User: A tyrosine sits in a helix of my target, an AraC-type DNA-binding domain from Eubacteriales, amid the surface a nanobody is modelled to cover. How do mutations in the nanobody affect the fit?

Target: MNTTTLKSVFKAVYGMPIASYMKEYRMKLASNMLLQEDKSISELAAAVGYKSQSKFTSAFRDIFQILPTAYQKQVSYTNALANA

Starting nanobody: QVQLQESGGGLVQAGGSLRLSCVASGRTIKNFLVVWFRQAPGKERKFVAAILLGFIRYAESVKGRFTISRDNAKNTVHLQMNSLKPEDTAVYYCHSREVLTNDTYWGKGTQVTVSS

Reply: The structures and binding effects here are all model predictions, and experiments might show otherwise. Numbering is sequential along each chain, not an antibody scheme.

That tyrosine is the target's Tyr71, against which the binder's CDR2 rests Leu52, Leu53 and Phe55. Each variant is made from, and compared with, the best design so far, the incumbent.

User: What happens with Ala50 to Phe and Phe55 to Trp in CDR2, plus Asn102 to Ser in CDR3?

Reply: The variant is predicted to be strongly deleterious, and no reliable pose emerges. Phe55 normally lies against the target's Leu35, Tyr71, Val75 and Thr78, while the other two residues only graze the target. Larger rings may crowd the interface, but no single mutation can be blamed.

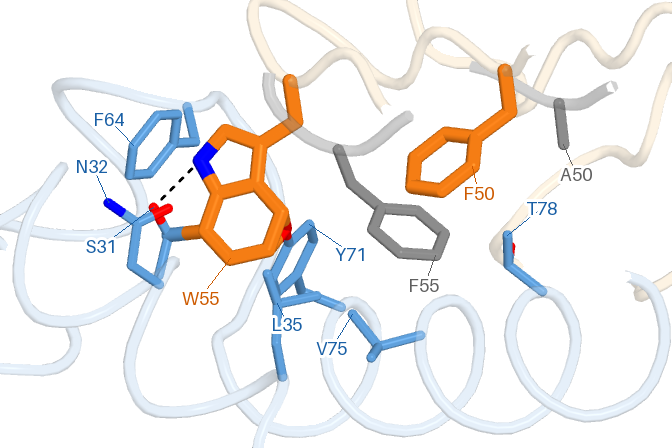
Phe55 to Trp and Ala50 to Phe near the target's Leu35, Tyr71 and Thr78, with old side chains gray, new ones orange and target residues blue. Here and below, any dashes link polar atoms that lie close in one sampled model; some don't hold up in repeat predictions, and the text doesn't count them.

User: And Leu53 to Tyr, Arg57 to Lys and Val99 to Ile?

Reply: Together they are expected to reduce affinity. In CDR2, Tyr53 hydrogen-bonds to the target's Phe64 backbone but leaves Tyr71. Lys57 keeps arginine's bond to the target's Asn79, without its bond to Asn83 or its packing on Thr78 and Ala82. In CDR3, Ile99 loses the target's Ala70.

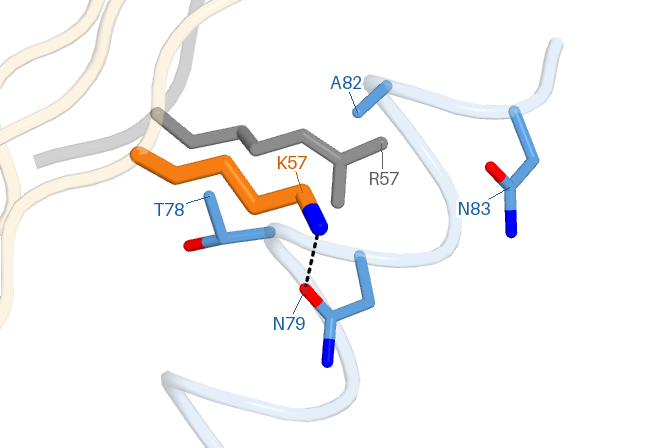
Arg57 to Lys beside the target's Thr78, Asn79, Ala82 and Asn83.

User: What about Asn31 to Tyr in CDR1, with Leu52 to Tyr and Phe55 to His?

Reply: The predicted effect is negative. Tyr31 gains packing on the target's Phe64 and Gln65, and Tyr52 keeps leucine's partners. His55 bonds to the target's Asn79 but gives up Tyr71, possibly a poor trade, though its effect is not isolated.

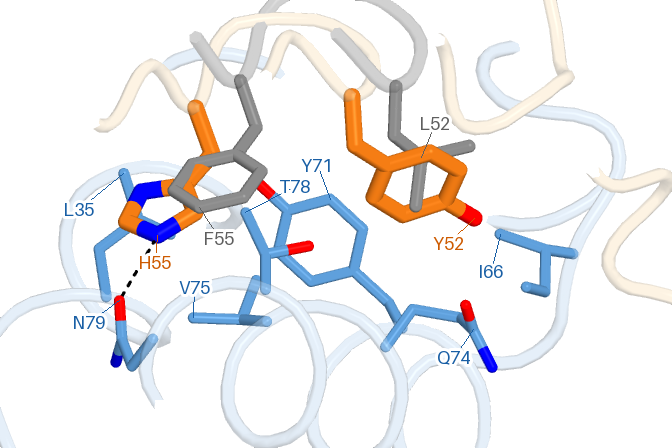
Phe55 to His and Leu52 to Tyr around the target's Tyr71, Gln74 and Asn79.

User: How does Arg57 to Asn do alone?

Reply: It is predicted to destabilize the complex. Asparagine still bonds to the target's Asn79, but no longer reaches Thr78, Ala82 or Asn83. Arginine's long stem probably supplies packing that a short amide cannot.

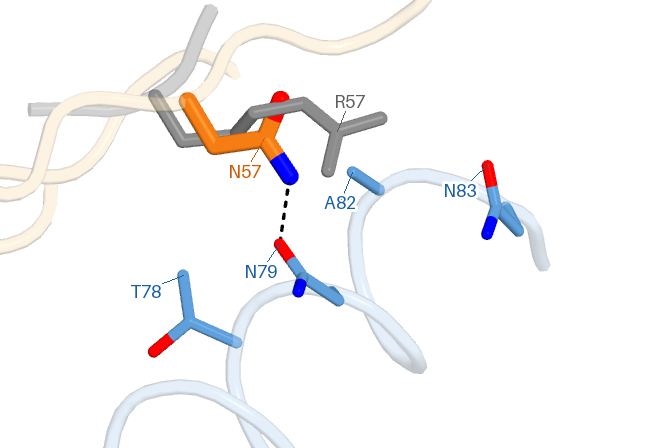
Arg57 to Asn near the target's Thr78, Asn79 and Ala82.

User: And Phe55 to Leu?

Reply: This mutation is expected to enhance affinity, so it becomes the incumbent. Leucine keeps the target's Leu35, Tyr71, Val75 and Thr78, adds Gln74, and forms a backbone hydrogen bond with Tyr71. A smaller, branched hydrophobe seems to let the loop settle better, even though the binder's Arg57 loses the target's Ala82 and Asn83.

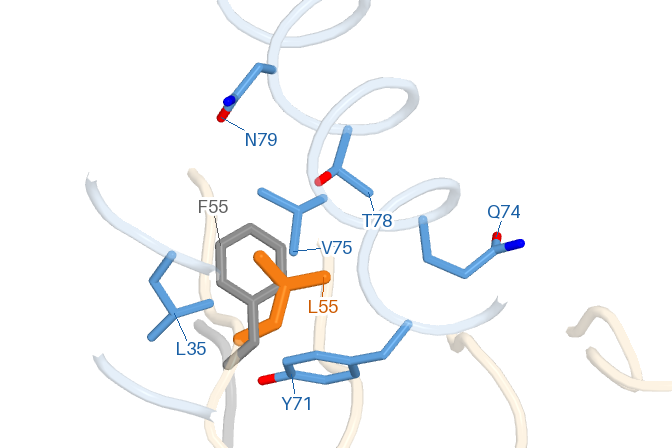
Phe55 to Leu among the target's Leu35, Tyr71, Val75 and Thr78.

User: What of Arg57 to Lys and Tyr58 to Met in CDR2, with Arg97 to Trp in CDR3?

Reply: The combination is predicted to be deleterious. Lys57 keeps the target's Asn79 and touches Ala82, but loses Thr78 and the bond arginine now makes to the Leu35 backbone. Met58 has no lasting contact. Trp97 spreads over the target's Lys73, Gln74 and Tyr77, yet drops the hydrogen bond to Tyr77.

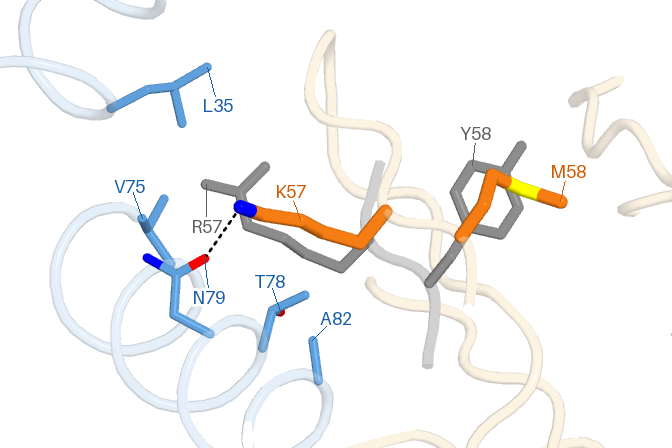
Arg57 to Lys and Tyr58 to Met near the target's Leu35, Asn79 and Ala82.

User: What does Arg97 to Phe do by itself?

Reply: It is expected to reduce affinity sharply. The ring still lies on the target's Tyr77, and a backbone bond to Gln74 replaces the bond to Tyr77. Elsewhere, the binder's Leu33 and Ala50 lose the target's Thr78, while other contacts form at Leu81. These exchanges do not readily explain so large a drop.

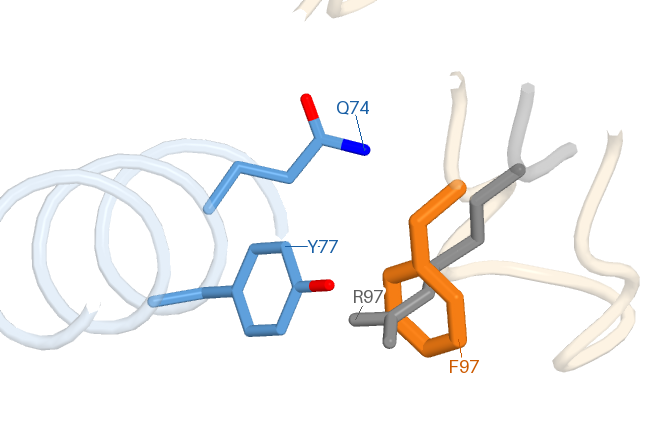
Arg97 to Phe beside the target's Gln74 and Tyr77.

User: And Leu55 to Glu?

Reply: The predicted effect is strongly negative, with no dependable pose. Leucine nestles among the target's Leu35, Tyr71 and Val75, where a carboxylate would probably shed water without finding a compensating charge.

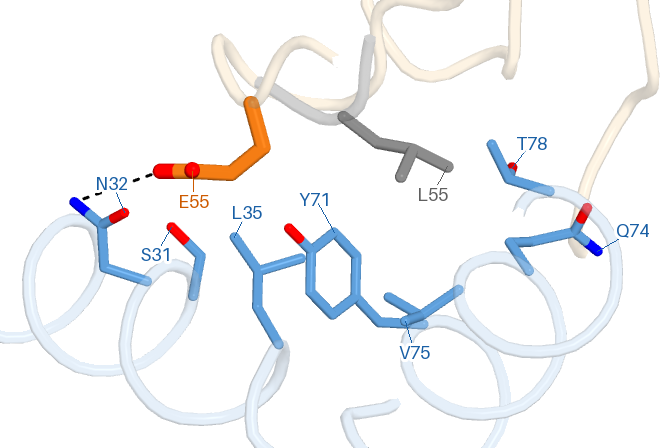
Leu55 to Glu near the target's Leu35, Tyr71 and Val75.

User: How about Leu53 to Lys?

Reply: Lysine is predicted to destabilize the complex. It stays against the target's Phe64 and hydrogen-bonds to Gln65, but abandons Ile66 and Tyr71. The new polar contact apparently cannot repay the lost hydrophobic packing.

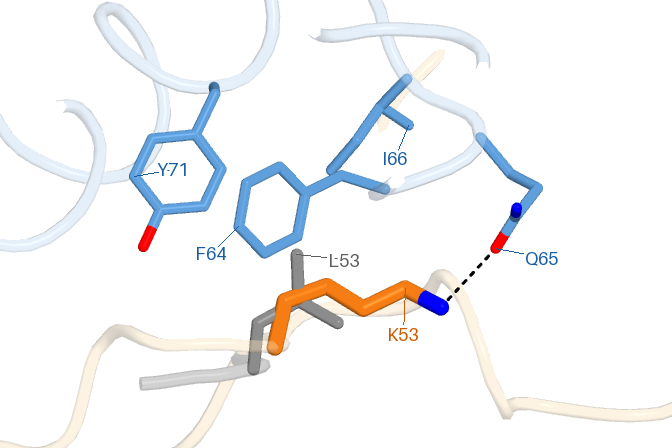
Leu53 to Lys by the target's Phe64, Gln65, Ile66 and Tyr71.

User: What follows from Arg57 to His?

Reply: Histidine is expected to reduce affinity. The pose shifts, with His57 touching the target's Leu35 and bonding to Tyr71, away from Thr78 and Asn79. The binder's framework Phe47 also leaves the target's Leu81 and Ala82, so arginine may help hold the orientation.

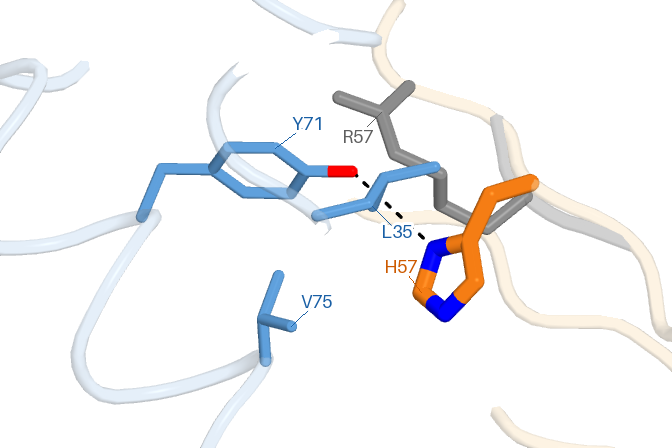
Arg57 to His near the target's Leu35, Tyr71 and Val75, with the old binder overlaid on the new pose.

User: And Gly54 to Asn, in CDR2?

Reply: It is predicted to be beneficial and joins Leu55 in the incumbent. Glycine only brushes the target's Leu35 and Tyr71, whereas asparagine hydrogen-bonds to its Ser31, Asn32 and Tyr71. An amide both donates and accepts hydrogen bonds, which likely suits this polar rim.

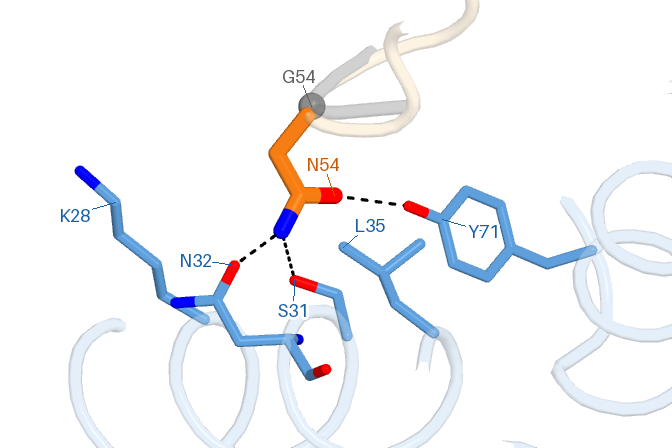
Gly54 to Asn beside the target's Ser31, Asn32 and Tyr71.

User: What about Phe32 to Leu and Val34 to Thr in CDR1, with Leu52 to Met?

Reply: The predicted effect is positive, and all three are carried forward. Met52 keeps the target's Tyr71 and Gln74, releases Ile66 and adds a backbone bond to Tyr71. The binder's Asn31 also gains a bond to the target's Phe64 backbone. Neither mutated CDR1 position makes steady contact, but they could shape the loop, so methionine cannot take sole credit.

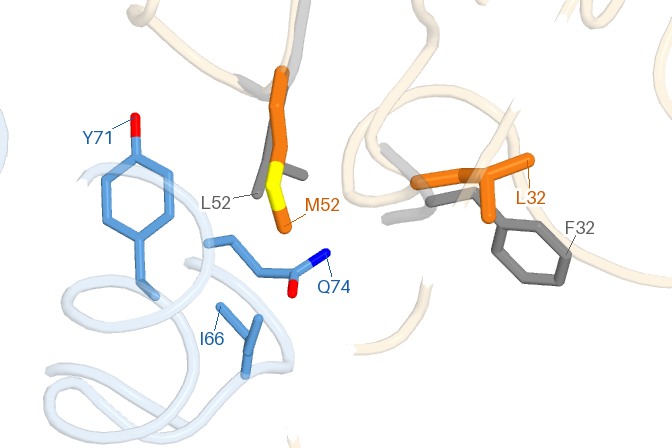
Leu52 to Met and Phe32 to Leu, with the target's Ile66, Tyr71 and Gln74.

User: How does Leu53 to Phe fare?

Reply: It is predicted to destabilize the complex greatly. Phenylalanine touches the target's Phe64 and Tyr71, just as leucine does. However, the binder's Asn31 loses its bonds to the target's Phe64 and Gln65 backbone, and Met52 loses its bond to Tyr71. The bulkier ring may push its neighbours out of place.

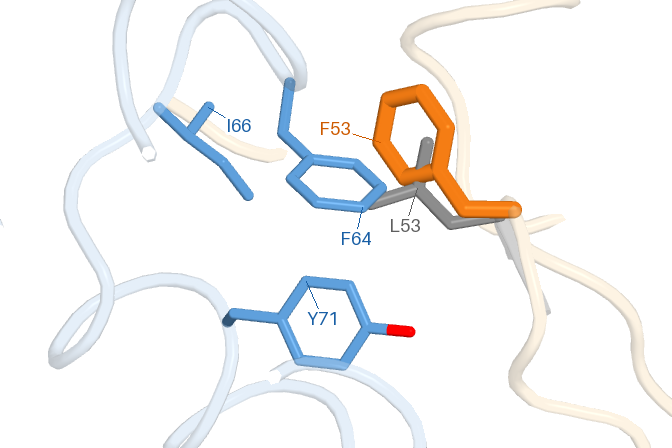
Leu53 to Phe against the target's Phe64, Ile66 and Tyr71.

User: And Leu55 to Phe, restoring the starting residue?

Reply: The reversal is expected to reduce affinity substantially. The ring packs on the target's Leu35, Tyr71, Val75 and Thr78, but the backbone bonds from binder positions 52 and 55 to Tyr71 disappear. Again, leucine seems to let the loop sit closer.

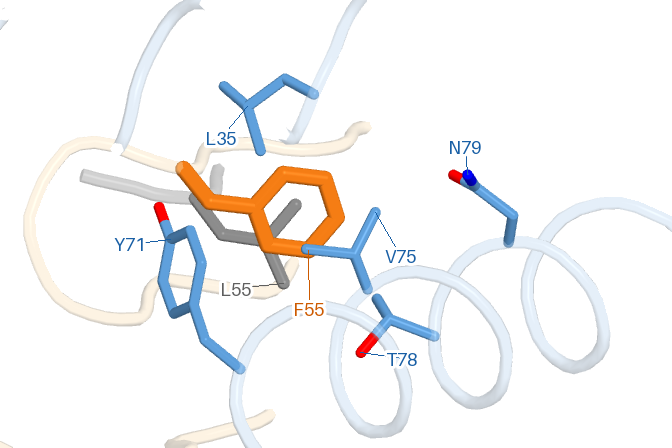
Leu55 to Phe among the target's Leu35, Tyr71, Val75 and Thr78.

User: What about Asn54 to Gln, with His95 to Phe and Leu100 to Arg in CDR3?

Reply: This variant is predicted to be highly deleterious. Gln54 touches the target's Ser31 and Asn32 but makes none of asparagine's hydrogen bonds. Phe95 cannot keep histidine's bond to the target's Tyr77, and Arg100 forfeits leucine's packing on Ala70 and Lys73. Any of these losses could contribute.

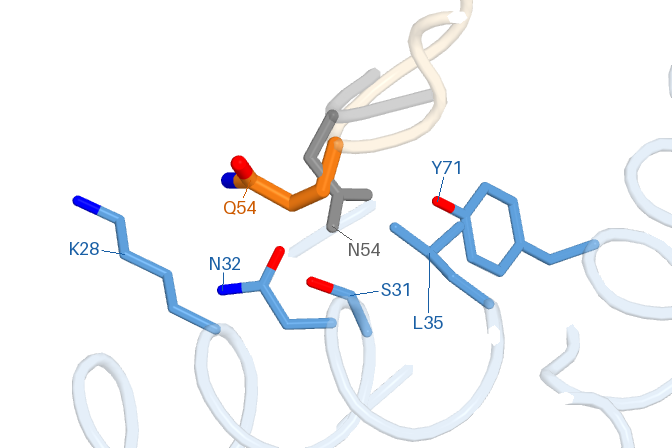
Asn54 to Gln near the target's Ser31, Asn32 and Tyr71.

User: And Ala50 to Arg, Leu55 to Phe and Arg97 to Met?

Reply: The predicted effect is severely negative, and no trustworthy pose remains to inspect. Ala50 normally skims the target's Thr78, while Arg97 engages Gln74 and Tyr77. Phe55 alone already carries a large predicted penalty, so this says little about the other two mutations.

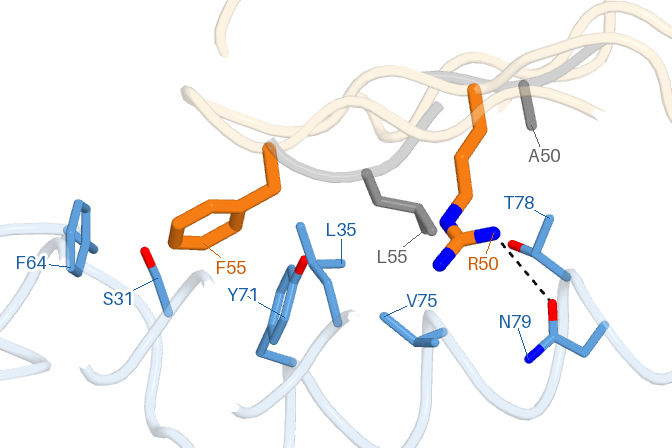
Leu55 to Phe and Ala50 to Arg near the target's Leu35, Tyr71 and Thr78.

User: What happens with Leu55 to Lys, plus Arg97 to Gly and Glu98 to Ile in CDR3?

Reply: They are predicted to destabilize the complex markedly. Lys55 bonds to the target's Asn32 and keeps Leu35, but leaves Val75, Thr78 and the bond to Tyr71. Gly97 loses the target's Tyr77 and the bond to Gln74, while Ile98 picks up Ile66. The losses at both loops probably outweigh the gains.

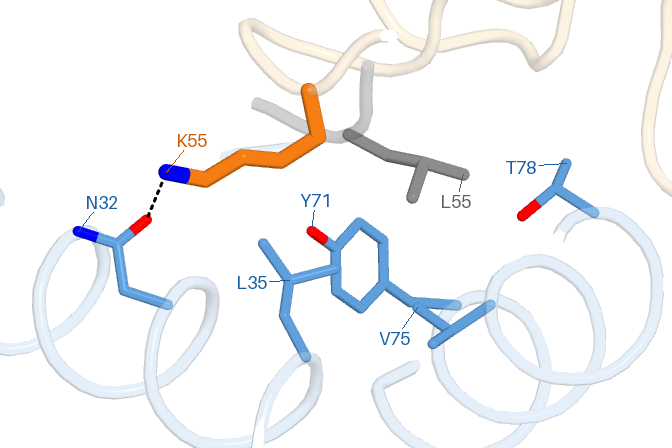
Leu55 to Lys near the target's Asn32, Leu35 and Val75.

User: Which design comes out best, and what does this target want?

Reply: The best carries Phe32 to Leu, Val34 to Thr, Leu52 to Met, Gly54 to Asn and Phe55 to Leu. It has a confidently modelled interface and is expected to enhance affinity greatly over the start.

Final nanobody: QVQLQESGGGLVQAGGSLRLSCVASGRTIKNLLTVWFRQAPGKERKFVAAIMLNLIRYAESVKGRFTISRDNAKNTVHLQMNSLKPEDTAVYYCHSREVLTNDTYWGKGTQVTVSS

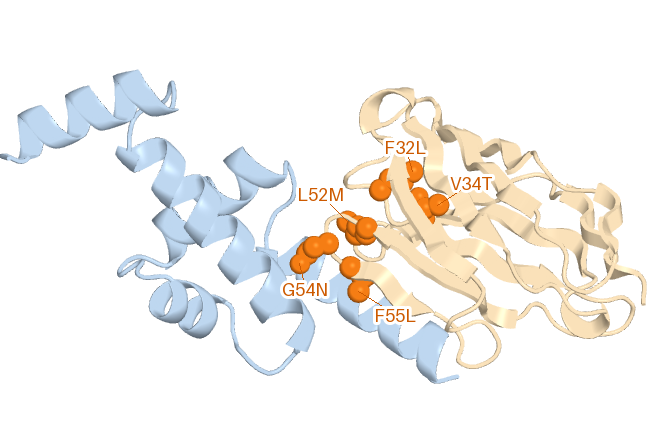
The whole final complex, with the target pale blue, the binder pale orange and side chains that differ from the start as orange spheres.

The predictions favor a closely fitted CDR2 around the target's Tyr71. Binder position 55 does best with leucine against the target's Leu35, Val75 and Thr78, and position 53 with leucine against Phe64 and Tyr71. Position 54 suits asparagine, bonding to the target's Ser31, Asn32 and Tyr71. Methionine at 52 is supported only together with the two CDR1 mutations.

Around that core, the predictions favor keeping the binder's Arg57 for the target's Thr78 and Asn79, and Arg97 for Gln74 and Tyr77. The binder's His95, Val99 and Leu100 extend the contact along the target's Ala70 to Tyr77 stretch, and framework Phe37 and Phe47 cover Leu81, though none of these is varied alone.

They disfavor phenylalanine or a charged side chain at binder positions 53 and 55, shorter replacements for Arg57, and phenylalanine at 97. Extra bulk that keeps the same neighbours but costs the loop its backbone hydrogen bonds is a poor exchange in these predictions.